The binder covers a largely helical patch on an MPN domain-containing protein from Variovorax, where nonpolar side chains lie alongside arginines and a histidine. All structures and binding effects described here are computed predictions, and none has been measured.

Target sequence: MAYLKELKVTFTHKRVDDDLLSRPVDSPEQVYALFKDMQNEAKEKVVVLHLNPQLEILSYEVASIGSAKATLMEPVELYRNAMLARASSLIVVHNHPSGHCQPSDADISIAMRLHELGVIHGMPLQDFIIIGDDEYCSFREEKRFR

Starting design, a 77-residue minibinder: RRIRTVEEIREAFDEVERRVAGQPDRAIVQVVFFDAFIDVSERIGPELYQPAIEIFQAAMARALERADEIAEELRRQ

Backbone model:
Amino acid sequence: MAYLKELKVTFTHKRVDDDLLSRPVDSPEQVYALFKDMQNEAKEKVVVLHLNPQLEILSYEVASIGSAKATLMEPVELYRNAMLARASSLIVVHNHPSGHCQPSDADISIAMRLHELGVIHGMPLQDFIIIGDDEYCSFREEKRFR
Amino acid sequence: RRIRTVEEIREAFDEVERRVAGQPDRAIVQVVFFDAFIDVSERIGPELYQPAIEIFQAAMARALERADEIAEELRRQ
């Protein structure tokens, strides 16, 4: 007798403020307001928002974050999960426990890779937002996705 | 194995398109094409990367349109 792994993908439903999620996401300020509490996280965290064609949030994924030395942003896997979630586009939200929202070279590299994959696969990265203490940096506002 | 010509790229994505020809679920079509693109991209030289993107995008667009048509037909049954 032998065992085989069965892959199963499911969603966990979380209760949130309905008024904030029923509107299209059309500014980084709106995203910051929704995810401001990430500034209180002691470790780096990455949240991927899955958007429908009307830019409403369908679901989100908390990307696994290595506790020691690396943020586990795996662009290929994030896009595969977004396709399974039926996203039309993505927003990535990331915190810096330091409180400073300026992107690192690693942040820039990953954001640009996600942007490239989005263009190739027809699932755009709408923004990459970094949350610091009472501040944020938006790649879209800073026109980094050229 | 290694892919060396634009025609080999086209055939690879035509085969993917045939594999999903009856599929009404856009997400499944997207995942199948995404995985195929990653596989092709690992098997070509850099000079073929842009042609691969163009061929991939066209094939996936046709497959997604076909998926939508099938899904609409199923709603009418």

The binder's helix 2 lies against target Val76, Tyr79, Arg80, Met83 and Leu84 and reaches across to target Ile120 and His121, where the binder's helix 3 also rests. Each mutant is made from, and compared with, the working design, meaning the best design so far.

## Mutant 1: V31W

Binder Val31, in helix 2, sits against target Met83 and Leu84. With V31W installed, the binder is predicted to be far inferior. No reliable binding arrangement emerges, perhaps because tryptophan cannot fit a space suited to valine.

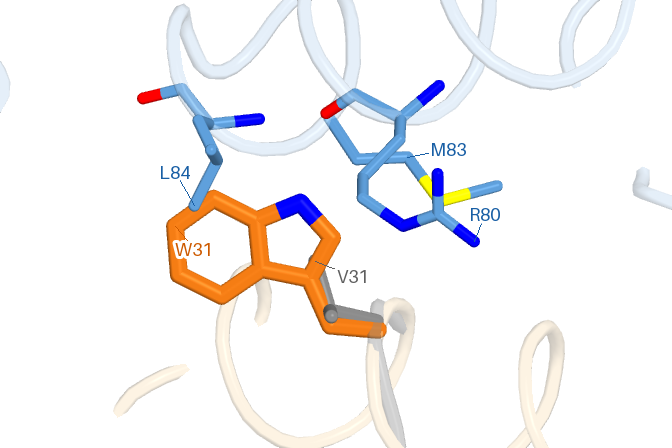
V31W overlaid on the earlier design's pose, with the old side chain gray, the new one orange, and target Arg80, Met83 and Leu84 blue. Each close-up shows one of several predicted models, with close polar atoms joined by dashes; the text goes by what most predictions agree on, which may be fewer bonds.

## Mutant 2: F37I

Binder Phe37, in helix 2, touches target Ile120 and His121. The F37I substitution reduces predicted affinity. The binder's placement becomes uncertain, suggesting that a branched aliphatic side chain is a poor substitute for the flat ring.

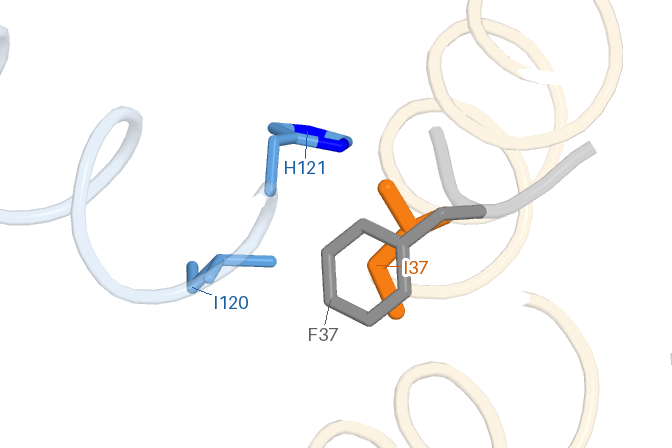
F37I beside target Ile120 and His121.

## Mutant 3: F34L

Binder Phe34, in helix 2, contacts target Val76, Tyr79, Met83 and His121. With F34L, predicted binding goes up, and this mutant becomes the working design. Leucine trades Tyr79 for target Arg80 and keeps the other partners. It may settle more easily among them while remaining hydrophobic.

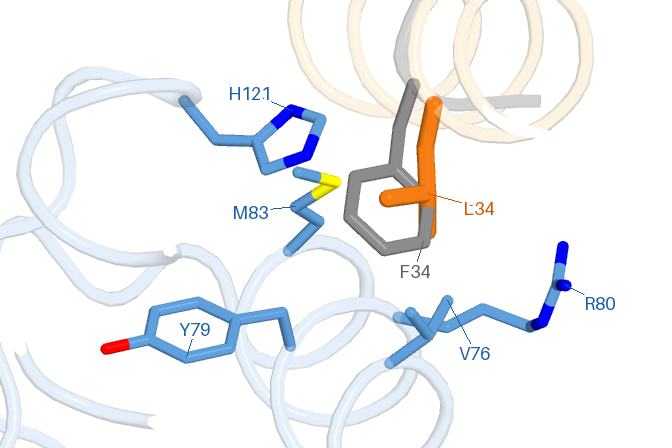
F34L among target Val76, Tyr79, Arg80, Met83 and His121.

## Mutant 4: D35N

Binder Asp35, in helix 2, forms a salt bridge with target Arg80. Were the binder to take on D35N, the expected result would be a large loss of binding. The complex can no longer be modelled with confidence. Asparagine has nearly the shape of aspartate but is neutral, so the charge is probably what matters.

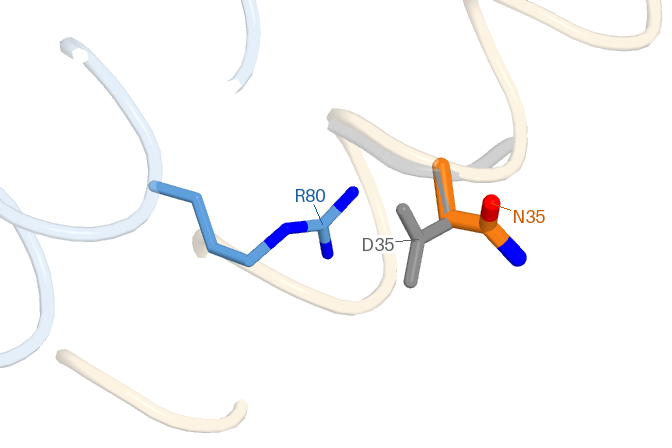
D35N overlaid on the earlier pose, near target Arg80.

## Mutant 5: P51A

Binder Pro51, in helix 3, makes no consistent contact with the target. The P51A variant's predicted binding outperforms the working design's, so P51A is carried forward with F34L. Alanine has no regular target partner either, and contacts do not explain the gain. One possibility is a steadier helix 3, since alanine favors helices and supplies the backbone hydrogen-bond donor that proline lacks.

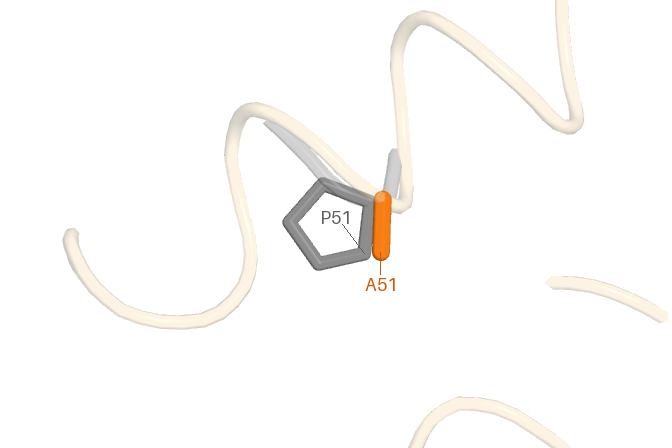
P51A, with no target residue near enough to draw.

## Mutant 6: D35Y

Tyrosine replaces binder Asp35, the charged partner of target Arg80. With D35Y installed, the design is expected to prove a much poorer binder. It has no well-defined position on the target. As with asparagine, the missing charge is the likely cause, here possibly compounded by bulk.

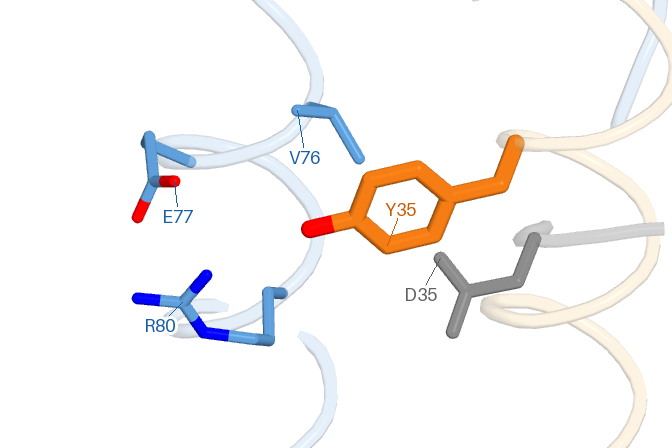
D35Y near target Val76, Glu77 and Arg80.

## Mutant 7: L34F

Binder Leu34, which touches target Val76, Arg80, Met83 and His121, reverts to phenylalanine. The L34F substitution sharply reduces computed affinity. The ring regains target Tyr79 in place of Arg80, and binder Gln57 loses its hydrogen bond to the backbone of target Val119. The larger residue may shift how the binder sits, with effects reaching the neighboring helix.

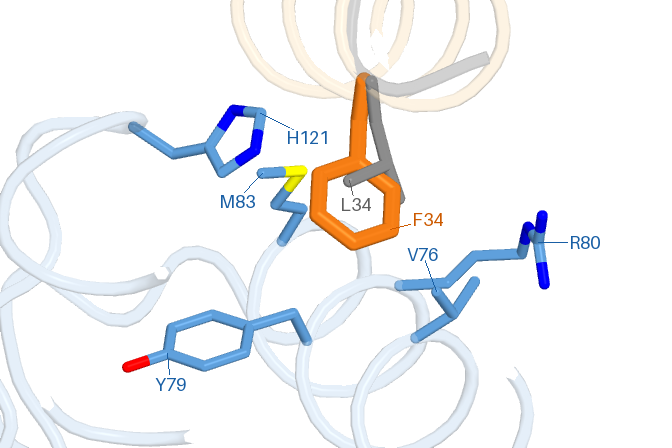
L34F among target Val76, Tyr79, Arg80, Met83 and His121.

## Mutant 8: Q30F

Binder Gln30, in helix 2, leans on target Met83. With Q30F, predicted binding goes down steeply. No convincing docked arrangement is found. Aromatic rings often pair well with methionine, but this site may lack room for a rigid one.

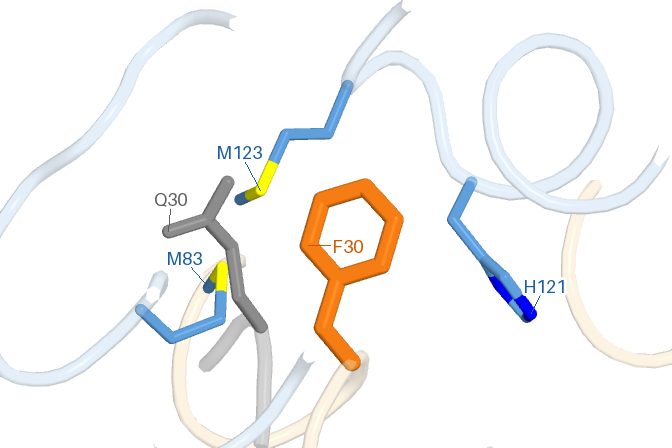
Q30F near target Met83, His121 and Met123.

## Mutant 9: Q30A

Binder Gln30, beside target Met83, is now shortened to alanine. Were the binder to adopt Q30A, a large loss of binding would be expected. Alanine still touches Met83, but binder Met60 loses contact with target His121. Since both a ring and a small side chain fare badly, glutamine's reach, flexibility or polarity may help seat the binder.

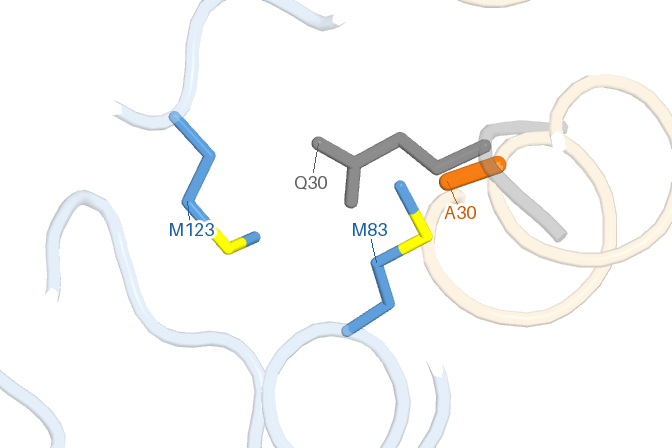
Q30A near target Met83 and Met123.

## Mutant 10: Q57F

Binder Gln57, in helix 3, hydrogen-bonds to the backbone of target Val119 and Ile120. In predicted binding, the Q57F variant falls far short of the working design. Its placement is unresolved, plausibly because phenylalanine has no side-chain amide to make those bonds.

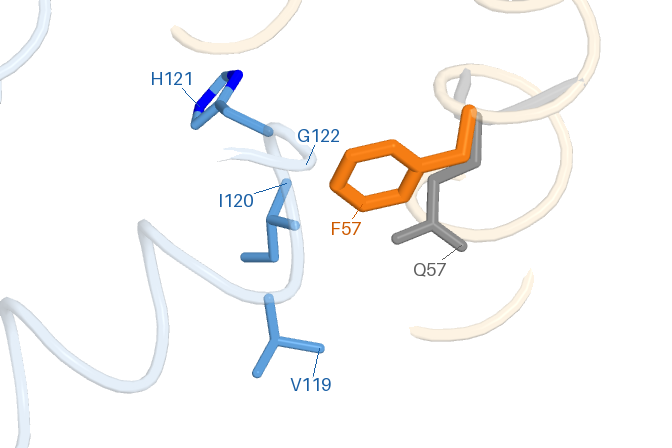
Q57F overlaid on the earlier pose, near target Val119, Ile120, His121 and Gly122.

## Mutant 11: F37L

Leucine replaces binder Phe37, whose ring rests on target Ile120 and His121. With F37L in place, the binder is predicted to be much weaker. It finds no dependable pose, again suggesting a need for the ring. The same exchange helped at binder position 34, so its value depends on the surroundings.

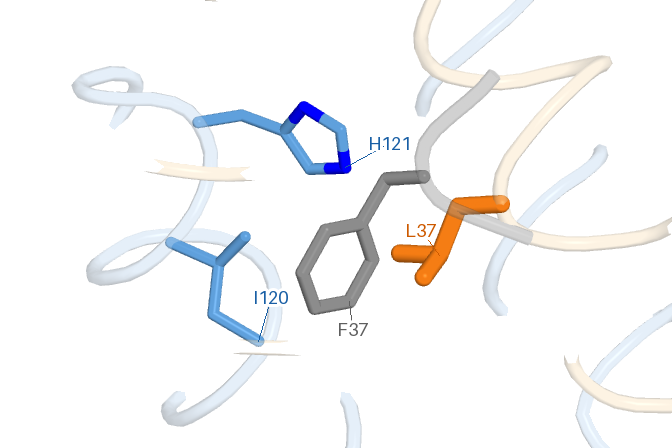
F37L beside target Ile120 and His121.

## Mutant 12: L34Q

Binder Leu34 nestles among target Val76, Arg80, Met83 and His121. The L34Q substitution greatly reduces modelled affinity. The bound arrangement becomes doubtful. Glutamine is close to leucine in size, but burying its amide among mostly nonpolar atoms probably costs hydrogen bonds to water without replacing them.

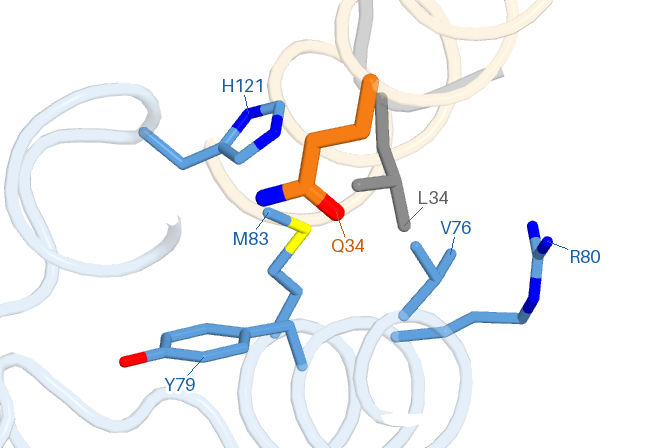
L34Q overlaid on the earlier pose, among target Val76, Tyr79, Arg80, Met83 and His121.

## Mutant 13: F37Y

This mutation adds a hydroxyl to binder Phe37, next to target Ile120 and His121. With F37Y, computed binding drops markedly. Tyrosine touches the same residues, so the contacts leave the loss unexplained. The hydroxyl may be crowded or lack a hydrogen-bond partner.

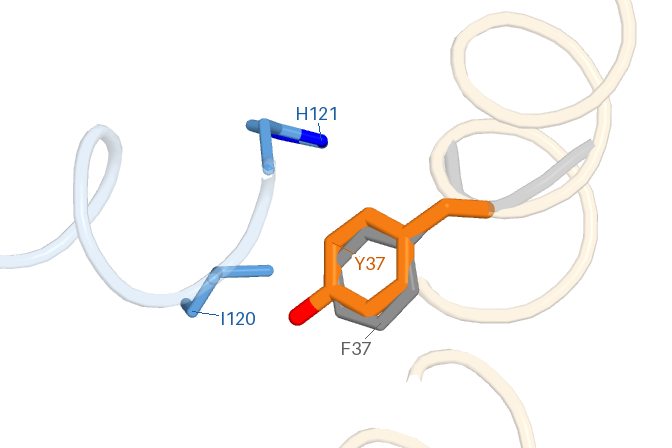
F37Y beside target Ile120 and His121.

## Mutant 14: I53Q

Binder Ile53, in helix 3, presses against target Ile120. Were the binder to carry I53Q, the predicted result would be a severe loss of binding. Glutamine still reaches Ile120, so no missing contact accounts for this. A polar side chain is probably a poorer cover for that hydrophobic surface.

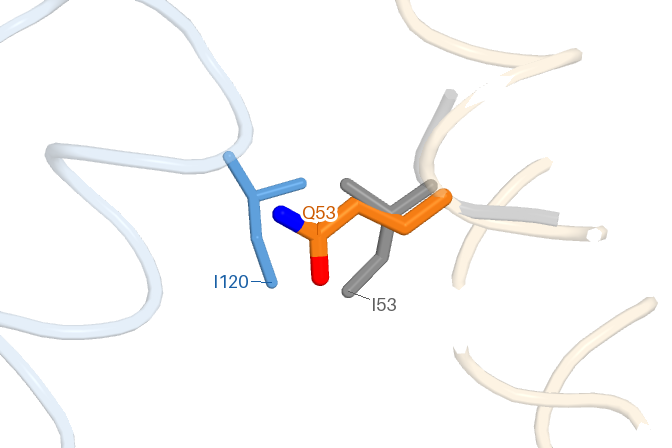
I53Q beside target Ile120.

## Mutant 15: M60S

Binder Met60, in helix 3, lies against target His121. The M60S variant underperforms the working design in predicted binding. Serine keeps no lasting contact with the target, probably because it is too short to reach the histidine.

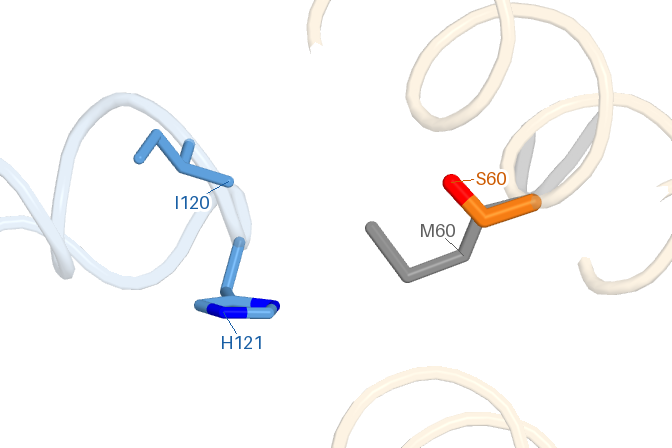
M60S near target Ile120 and His121.

## Mutant 16: Q57M

Methionine replaces binder Gln57, which bonds to the target backbone at Val119 and Ile120. With Q57M installed, the binder is expected to be far inferior. It cannot be placed reliably. Methionine resembles glutamine in length and flexibility, so this result, alongside Q57F, points to hydrogen bonding as the requirement.

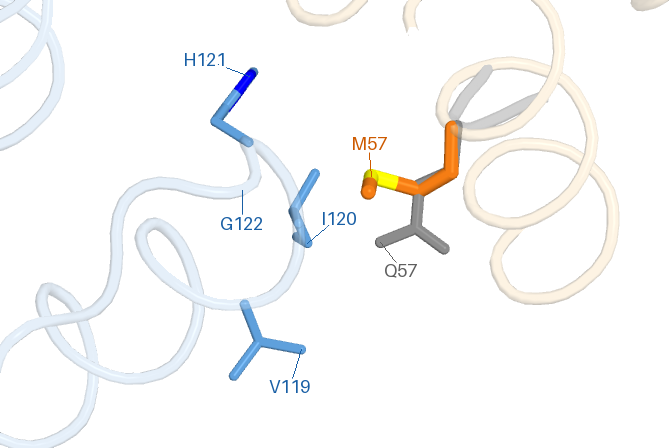
Q57M overlaid on the earlier pose, near target Val119, Ile120, His121 and Gly122.

## Mutant 17: F37G

Glycine removes the side chain with which binder Phe37 meets target Ile120 and His121. The F37G substitution strongly reduces predicted affinity. No trustworthy complex results. Glycine probably leaves a gap at the interface and may also loosen helix 2.

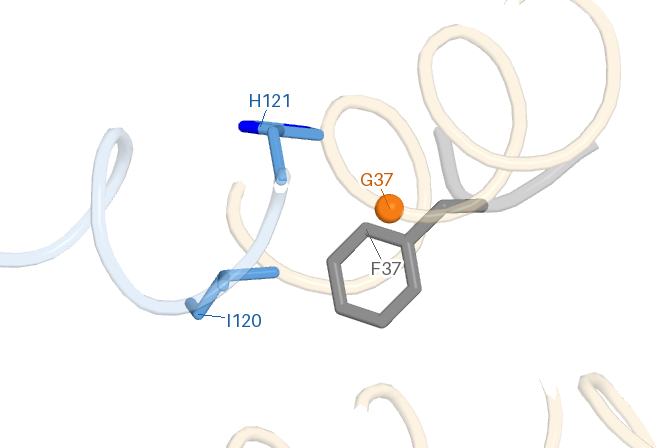
F37G beside target Ile120 and His121.

## What the target wants

The best design overall is F34L+P51A, which has a confidently modelled interface and is predicted to bind far better than the starting design.

Final sequence: RRIRTVEEIREAFDEVERRVAGQPDRAIVQVVFLDAFIDVSERIGPELYQAAIEIFQAAMARALERADEIAEELRRQ

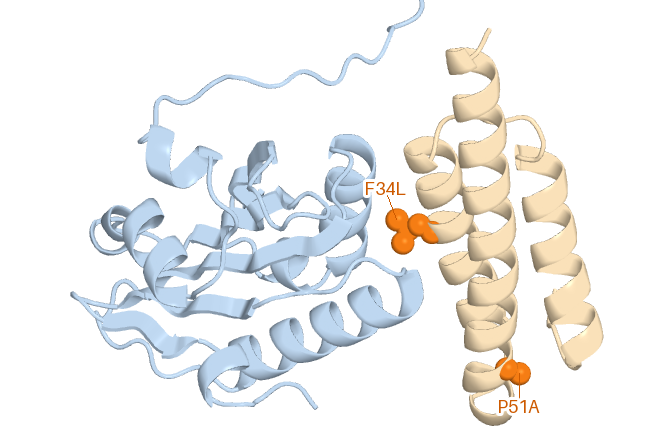
The final complex, with the target pale blue, the binder pale orange and the side chains changed by F34L+P51A as orange spheres.

The predictions favor a closely fitted hydrophobic center. On binder helix 2, that means compact Val31 against target Met83 and Leu84, aliphatic Leu34 among target Val76, Arg80, Met83 and His121, and the unmodified ring of Phe37 on target Ile120 and His121. From binder helix 3, nonpolar Ile53 and long Met60 help cover that last pair, as does Phe56, which is untested.

They also favor specific polar residues on the binder: negatively charged Asp35 for target Arg80, the Gln57 amide for the target backbone at Val119 and Ile120, and Gln30 beside target Met83. The final model also pairs binder Asp25 with target Arg86, binder Ile38 with target Val76, and binder Tyr49 with target Glu116, though no mutant probes these. At binder position 51, alanine is preferred to proline.

On the binder, the predictions argue against bulky rings at positions 30, 31 and 34, polar replacements at 34 and 53, and short side chains at 30 and 60. They likewise disfavor losing the charge at 35 or the amide at 57, and replacing Phe37 even with a close relative.